Designing a nanobody against a DUF3806 domain protein

The target is a DUF3806 domain-containing protein from Acidobacteriaceae: MSAKDRLQQQQFGSLDEMMGAFAQEAVRQAAESHGMMLDFSPESVARLDTVLAAEKPGTGSDLEWATRLWGGYFGEVFRHNHPGNWVMAVYPGSDLSMPVIEVSGSQLYPLLKVQRRLTMGPAEDLASFYAKVSAALQARAKAN

The starting nanobody, numbered sequentially along its chain, is: EVQLVESGGGLVQAGGSLRLSCVASGIIVRNSAIAWYRQPPGNERDWVATILGEEIWYADSVKGRFTVSRDNAKNTLYLQMNSLEPEDTATYYCWDFLNDIWGQGTLVTVSS

In silico complex, binder last:
């Protein structure tokens, strides 16, 4: 049974549940295809970078699938380490909606960041991005 | 086979109301993230709203005027459009996020 088949057969009551399911499929694929353990820790973001370096999804539907899979995982790392929820929203200056993370009135775009990493390479480093954003989120939470 | 079929479009005066339907087959709308998009003449598609489970999200341009609802027994999604403006003129599509399937669209024309 393919990952798409498993997701299509599930019943989701919320976007958090659906994106969590994409993230669990990412964990399965990282273990099976890359020998990498993804455990939603901040440290796993560097392992995710390694997985993405090996992914060659091309364009079109394969890129969109990889974006949802690995972007779902990356977003769940934020949700495991900060209080937040997935919402549907548009990226500023775009007409297209996507799942985004909402934390304390701010929006994070893990799918977009993962897609940039997949298409533009290691200059779009996820680990550095996570560390900077995580620190900013922690500082904001203390001020409130 | 996954299929989405929109209906209910037509000509309406500014300030009027219209309800669109999206009938689904091959998926269960209760289990799916289904979105409404619209494409104004000569322009790109714009996101309108998305429903998943009990959660609904709206674009700022339609918030307060448009309402999404679902009839699970009929496997149908609705878009209730109130206080229509000429800028709402577009072909309206429904879209299934998981399967990446679009309907054929239904045209809404809002005259001044």
């Amino acid at each position: 049974m393919s990952a798409k088949d498993r997701l299509q057969q599930q019943q989701f009551g919320s976007l958090d549940e659906m994106m969590g399911a994409f993230a669990q499929e990412a964990v399965r694929q990282a273990a099976e295809s890359h020998g990498m353990m993804l455990d939603f820790s901040p440290e796993s973001v560097a392992r995710l970078d390694t997985v993405l370096a090996a992914e060659k999804p091309g364009t079109g539907s394969d890129l969109e699938w990889a974006t949802r899979l690995w972007g779902g995982y990356f977003g769940e790392v934020f949700r495991h380490n900060h209080p937040g929820n997935w919402v549907m929203a548009v990226y500023p200056g775009s007409d297209l909606s996507m799942p985004v993370i909402e934390v304390s009135g701010s929006q994070l775009y893990p799918l977009l960041k993962v897609q940039r990493r997949l298409t533009m390479g290691p200059a779009e480093d996820l680990a550095s991005f996570y560390a900077k954003v995580s620190a900013a989120l922690q500082a904001r939470a203390k001020a409130n | 086979e996954v299929q989405l079929v929109e209906s209910g479009g037509g000509l309406v005066q500014a300030g009027g109301s219209l309800r669109l339907s999206c009938v689904a087959s091959g998926i269960i709308v209760r289990n799916s993230a289904i979105a409404w998009y619209r494409q104004p003449p000569g322009n790109e598609r714009d996101w309108v709203a998305t429903i998943l489970g009990e959660e609904i999200w709206y674009a700022d341009s339609v918030k307060g005027r448009f309402t999404v609802s679902r009839d699970n027994a009929k496997n149908t999604l609705y878009l209730q459009m109130n206080s229509l403006e000429p800028e709402d003129t577009a072909t309206y599509y429904c879209w299934d996020f998981l399967n990446d399937i679009w309907g054929q669209g239904t045209l809404v024309t809002v005259s001044s």

All structures and binding changes here are computed predictions, not measurements.

Q: The first parent is the starting nanobody, whose Glu55, in CDR2, rests on target Ser14 and hydrogen-bonds to the Leu15 backbone. Explain whether Glu55Gln is predicted to gain or lose affinity.

A: It gains substantially in predicted affinity and becomes the parent. Gln55 makes the same contacts, so these do not explain the gain. Shedding a charge may make the side chain easier to bury.

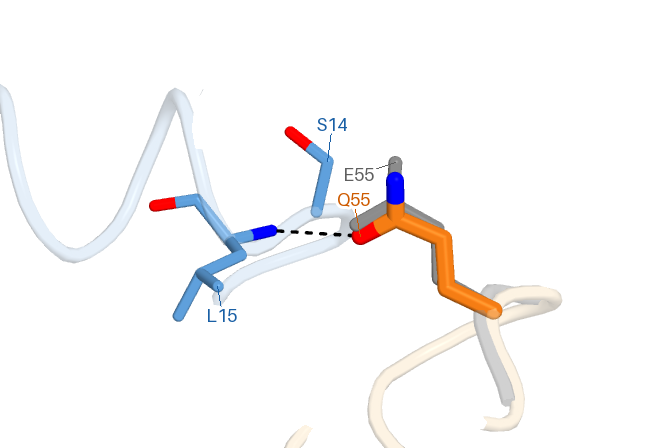
Glu55Gln beside target Ser14 and Leu15, with the old side chain gray, the new one orange and target residues blue. Dashes in these pictures mark polar contacts in a single prediction; some don't hold up in repeat predictions, and the text doesn't count them.

Q: Trp57, in CDR2, lies against target Leu15, Val87 and Met88. Could Trp57Asn weaken the modelled interaction?

A: Yes, it likely weakens it greatly, and the parent stays. Asn57 has no lasting target contact. A small polar group probably cannot cover this hydrophobic patch.

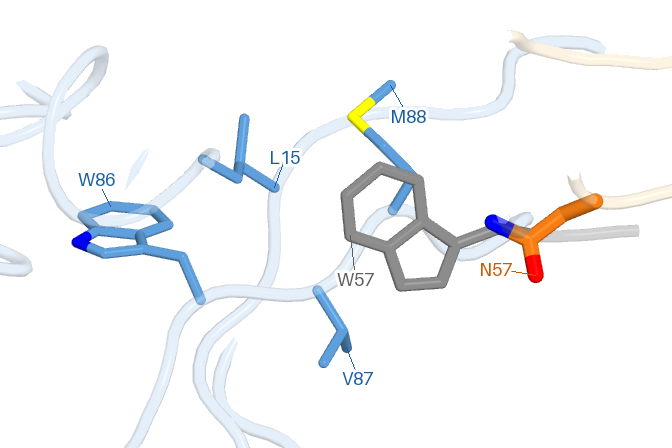
Trp57Asn with target Leu15, Trp86, Val87 and Met88.

Q: Arg30 and Ser32, in CDR1, make no steady contact with the target. Is a candidate with Arg30Lys and Ser32Arg predicted to bind more strongly?

A: Yes, it appears to, and both mutations pass into the new parent. Lys30 remains unengaged, while Arg32 hydrogen-bonds to the backbone of target Gln8. The nanobody's Leu98 also bonds to Gln8 through its backbone and trades target Leu7 for Phe12 and Met18. Arginine's reach is a plausible cause, though the pair cannot be separated here.

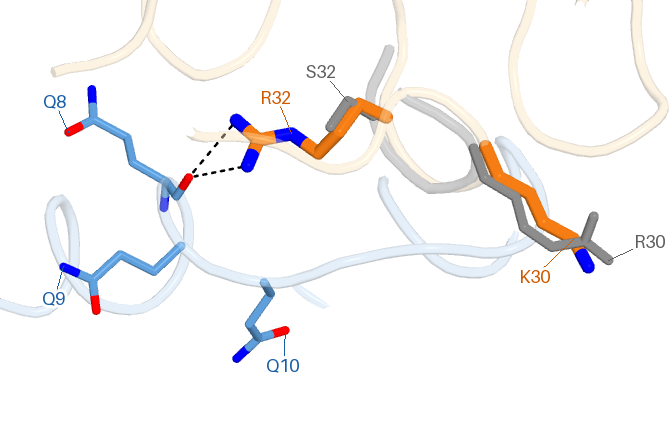
Ser32Arg and Arg30Lys with target Gln8, Gln9 and Gln10.

Q: Phe97, in CDR3, sits against target Met18, Arg68 and Pro99, and its backbone hydrogen-bonds to Arg68. Explain whether Phe97Trp is expected to gain or lose affinity.

A: Predicted affinity drops sharply, so the candidate is discarded. Trp97 keeps those contacts and adds target Phe22, but nanobody Tyr37 stops packing on target Leu96, and nanobody Leu52 leaves target Phe12. The larger ring may push the rest of the interface out of place.

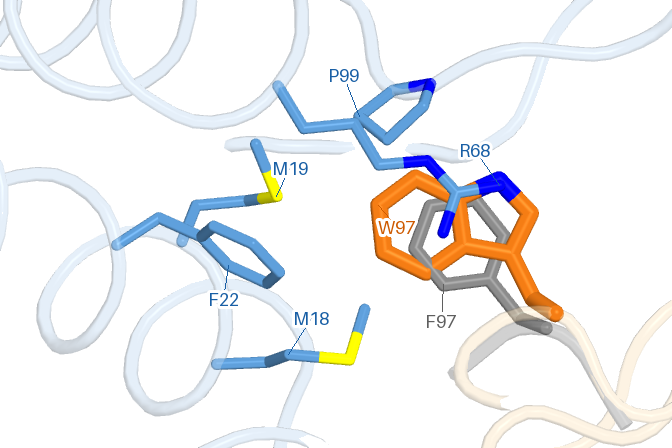
Phe97Trp with target Met18, Met19, Phe22, Arg68 and Pro99.

Q: Trp57 covers target Leu15, Val87 and Met88, while CDR3's Leu98 touches target Phe12, Met18 and Phe22 and bonds to Gln8 through its backbone. Could Trp57Phe with Leu98Ile weaken the predicted interaction?

A: Yes, it likely weakens it considerably, and neither is kept. Phe57 retains the same partners. Ile98 touches target Gln8, Phe12 and Phe22 but loses Met18 and the backbone bond. Either the smaller ring or the altered branching could spoil the fit.

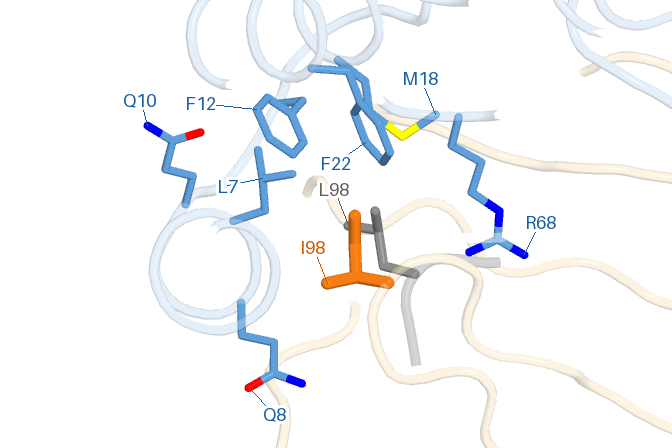
Leu98Ile with target Gln8, Phe12, Met18 and Phe22.

Q: Lys30 has no steady partner, and Phe97 contacts target Met18, Arg68 and Pro99. Is a candidate with Lys30Ile and Phe97Trp predicted to bind more strongly?

A: No, it appears to bind more weakly and is dropped. Trp97 again adds target Phe22, while nanobody Leu98 loses target Phe12 and Met18, consistent with crowding. The loss is milder than with Phe97Trp alone, which the contacts leave unexplained, since Ile30 stays unengaged.

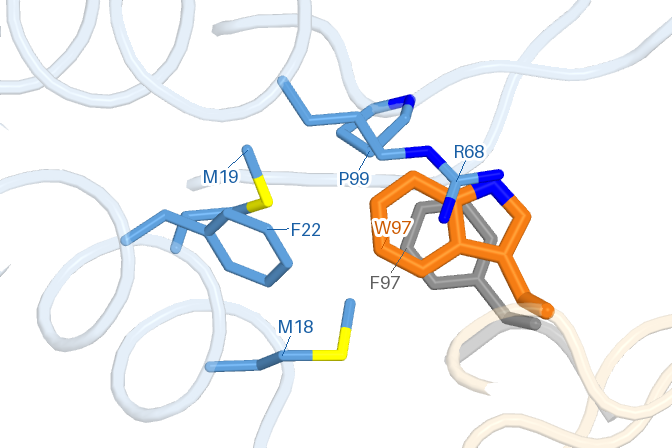
Phe97Trp with target Met18, Phe22, Arg68 and Pro99.

Q: Arg32 hydrogen-bonds to the backbone of target Gln8. Explain whether Arg32Val gains or loses predicted affinity.

A: It is predicted to lose affinity, so arginine stays. Val32 forms no stable contact, being short and unable to donate a side-chain hydrogen bond. This supports a role for Arg32 in the earlier paired gain.

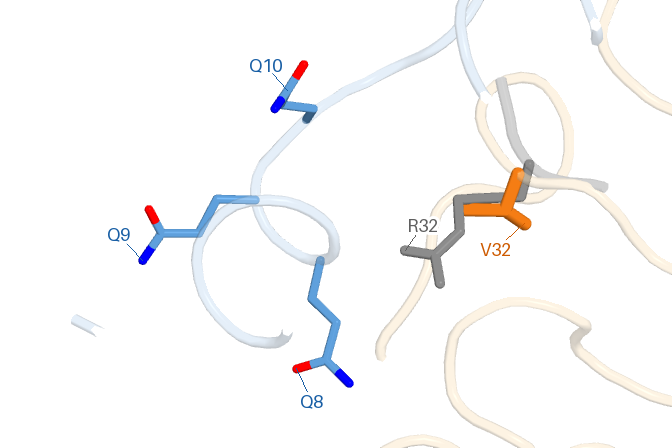
Arg32Val with target Gln8, Gln9 and Gln10.

Q: The Phe97 ring meets target Met18, Arg68 and Pro99. Could Phe97Met weaken the modelled interaction?

A: Yes, it likely weakens it severely, and the parent is unchanged. Met97 keeps target Met18, Pro99 and the backbone bond to Arg68, but no longer packs against that arginine. A flexible chain probably cannot replace the flat aromatic face.

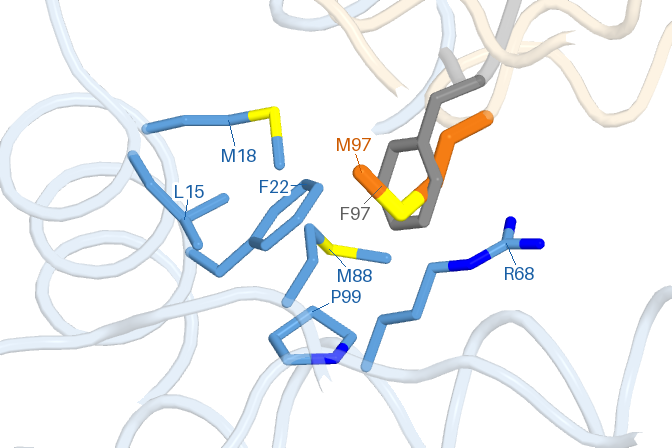
Phe97Met with target Met18, Arg68 and Pro99.

Q: Ile28, in CDR1, grazes target Gln11, and Leu52, in CDR2, nestles among target Phe12, Ser14, Leu15 and Met18. Is a candidate with Ile28Val and Leu52Lys predicted to bind more strongly?

A: No, it appears to bind far more weakly and is set aside. No reliable bound arrangement emerges, so new contacts cannot be read. Burying a charged lysine among hydrophobic residues is the likelier problem, though neither mutation is tested alone.

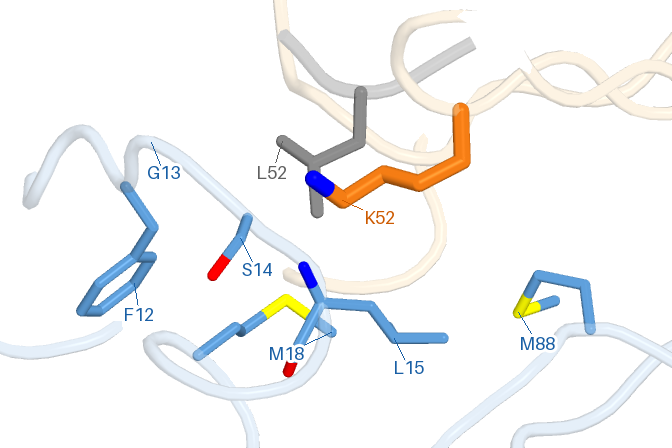
Leu52Lys with target Phe12, Ser14, Leu15 and Met18.

Q: Asn31, in CDR1, rests on target Gln11 and shares a backbone-to-backbone hydrogen bond with target Phe12. Explain whether Asn31Gly is expected to gain or lose affinity.

A: It gains predicted affinity and becomes the parent. Gly31 gives up the Gln11 contact but keeps the backbone bond, perhaps making it with less strain. Nearby, nanobody Leu98 swaps target Phe12 and Met18 for Leu7, and nanobody Asn99 bonds to target Gln8 in place of the Leu98 backbone.

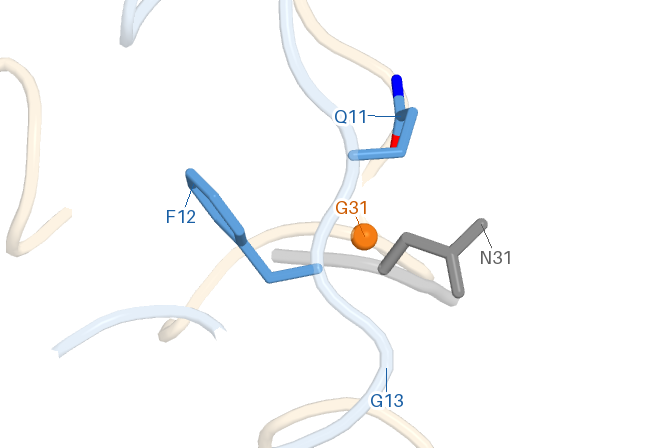
Asn31Gly with target Gln11, Phe12 and Gly13.

Q: Arg32 now lies along target Gln8 and bonds to the backbones of Gln8 and Gln10, while Phe97 touches target Met18, Phe22, Arg68 and Pro99. Could Arg32Tyr with Phe97Leu weaken the predicted interaction?

A: Yes, it likely weakens it greatly, so both are discarded. Tyr32 keeps only the bond to target Gln8. Leu97 retains just target Met18 and its backbone bond to Arg68. Both positions lose contacts, and either may contribute.

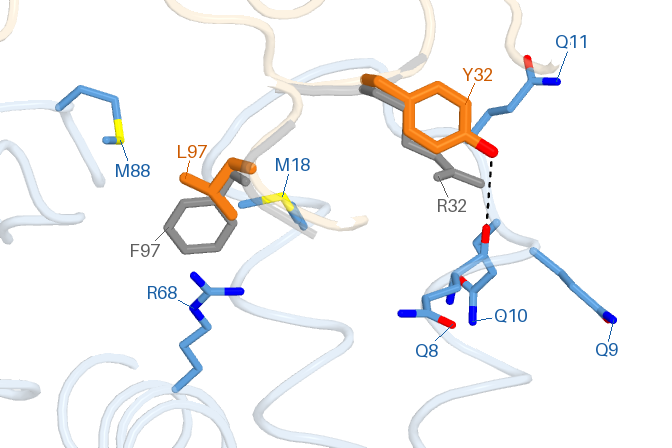
Phe97Leu and Arg32Tyr with target Gln8, Gln10, Met18 and Arg68.

Q: Gly31 bonds to the backbone of target Phe12, and Arg32 to those of target Gln8 and Gln10. Is a candidate with Gly31Pro and Arg32Trp predicted to bind more strongly?

A: No, it appears much weaker, and the parent stands. The model cannot place it on the target with confidence. Proline stiffens the loop and lacks a backbone NH, while tryptophan offers fewer hydrogen-bond donors than arginine. Either could disrupt the pairing.

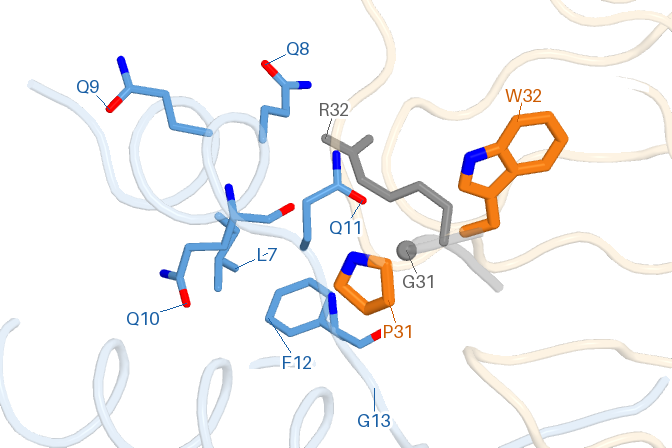
Gly31Pro and Arg32Trp, laid onto the parent's pose, with target Gln8, Gln10 and Phe12.

Q: Ile28 brushes target Gln11, and Leu98 rests against target Leu7, Gln8 and Phe22. Explain whether Ile28Thr with Leu98Gly gains or loses predicted affinity.

A: The predicted loss is large, and neither is retained. Thr28 packs against target Gln11 and hydrogen-bonds to it, but Gly98 only skims target Gln8 and Arg68. The lost hydrophobic packing probably outweighs the new polar contact.

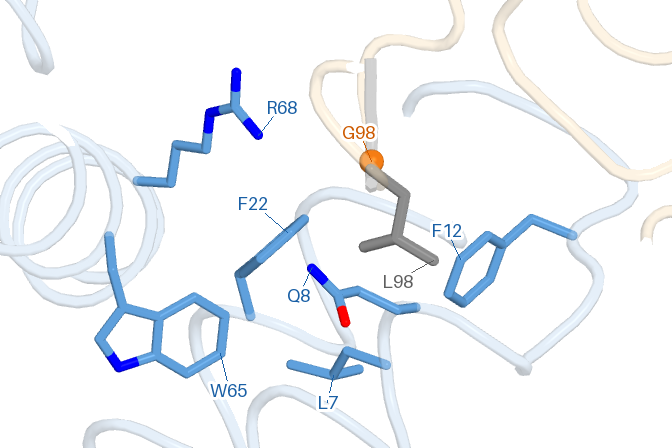
Leu98Gly with target Leu7, Gln8, Phe22 and Arg68.

Q: Gly31 meets target Phe12 through its backbone, and Leu98 covers target Leu7, Gln8 and Phe22. Could Gly31Phe with Leu98Ser weaken the modelled interaction?

A: Yes, it likely weakens it considerably, and the parent remains. Phe31 keeps the backbone bond and adds packing on target Gln11 and Phe12, while Ser98 makes only glancing contacts. A poorly filled site at 98 is a plausible cause, but the bulk at 31 may also cost something.

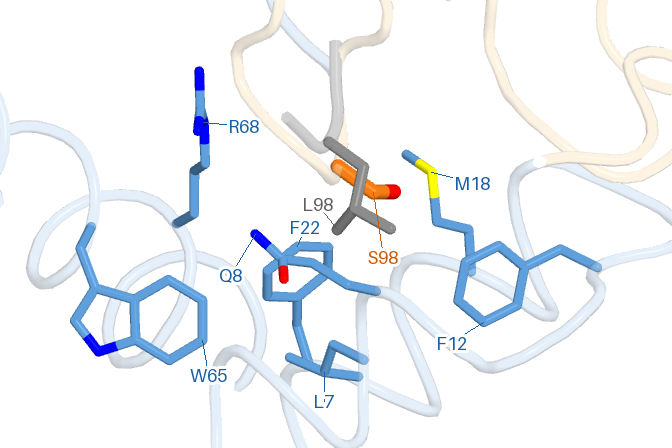
Leu98Ser with target Leu7, Gln8, Phe12 and Phe22.

Q: Gly31 has only its backbone bond to target Phe12. Is Gly31Ile predicted to bind more strongly?

A: No, it appears to bind more weakly, so glycine stays. Ile31 touches target Gln11 but loses the bond to Phe12. Its branched side chain may restrict the backbone shape that the bond requires.

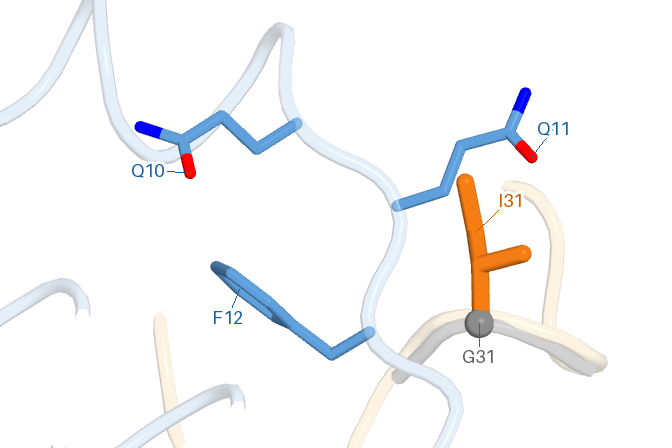
Gly31Ile with target Gln10, Gln11 and Phe12.

Q: Leu98 packs against target Leu7, Gln8 and Phe22. Explain whether Leu98Asn is expected to gain or lose affinity.

A: It loses predicted affinity and is dropped. Asn98 touches its surroundings only lightly, and nanobody Asn99 loses its bond to target Gln8. Asparagine is close to leucine in size, so this single mutation suggests that the site favors hydrophobic character.

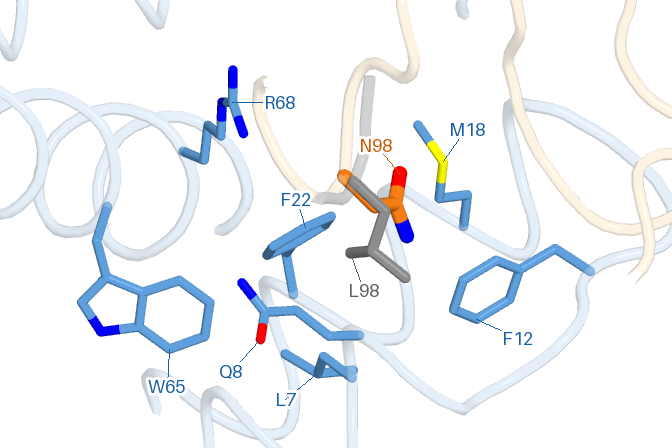
Leu98Asn with target Leu7, Gln8, Phe12, Met18 and Phe22.

Q: Leu52 contacts target Phe12, Ser14, Leu15 and Met18, and Phe97 contacts target Met18, Phe22, Arg68 and Pro99. Could Leu52Ala with Phe97Tyr weaken the predicted interaction?

A: Yes, it likely weakens it severely, and both are rejected. No trustworthy complex is predicted. Alanine may leave a gap and the tyrosine hydroxyl may crowd a snug site, but their effects cannot be told apart.

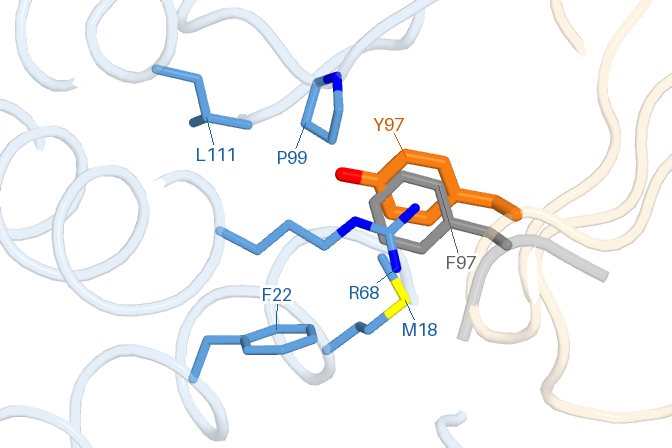
Phe97Tyr with target Met18, Phe22, Arg68 and Pro99.

Q: Gly31 and Arg32 together hold the backbone of target Gln8, Gln10 and Phe12. Is a candidate with Gly31Asn and Arg32Ser predicted to bind more strongly?

A: No, it appears to bind more weakly, and the parent is kept. With these starting residues restored, Asn31 touches target Gln11 without bonding to Phe12, and Ser32 has no steady partner. Losing those backbone bonds probably accounts for the decline.

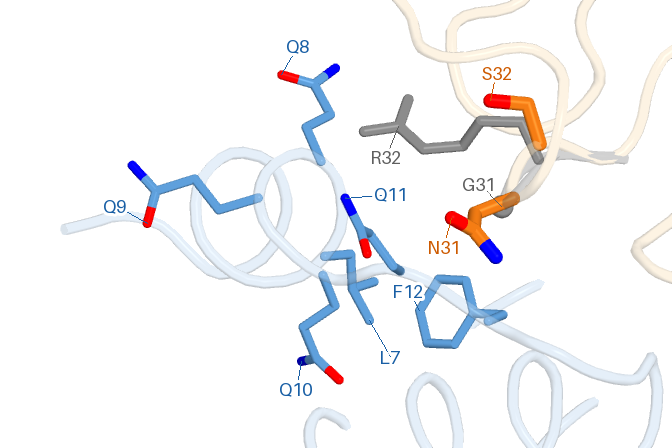
Gly31Asn and Arg32Ser with target Gln8, Gln10, Gln11 and Phe12.

The best design carries Arg30Lys, Asn31Gly, Ser32Arg and Glu55Gln, and is predicted to bind far more strongly than the start, with a confidently modelled interface: EVQLVESGGGLVQAGGSLRLSCVASGIIVKGRAIAWYRQPPGNERDWVATILGEQIWYADSVKGRFTVSRDNAKNTLYLQMNSLEPEDTATYYCWDFLNDIWGQGTLVTVSS

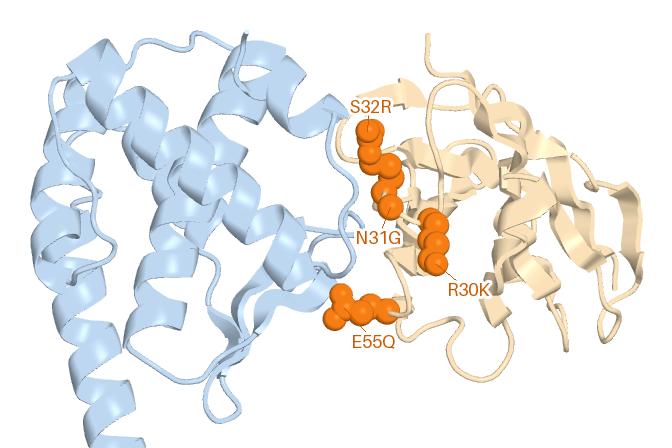
The final complex, with the target pale blue, the nanobody pale orange and side chains that differ from the start as orange spheres.

The predictions favor a closely fitted hydrophobic core: nanobody Leu52 against target Phe12, Leu15 and Met18, Trp57 over target Leu15, Val87 and Met88, Phe97 among target Met18, Phe22, Arg68 and Pro99, and Leu98 against target Leu7 and Phe22. The evidence for Leu52 comes only from paired mutations. Framework residues Tyr37 and Trp47 extend the interface around target Leu96 and Ser97, but are never varied.

At the edges, the predictions favor hydrogen bonds to the target's backbone, made by glycine at nanobody position 31, a long arginine at 32 and neutral glutamine at 55. They disfavor small or polar residues in the core, tryptophan or a nonaromatic side chain at 97, bulk at 31 and a short side chain at 32. Extra contacts alone are a poor guide, since several candidates add them and still lose predicted affinity.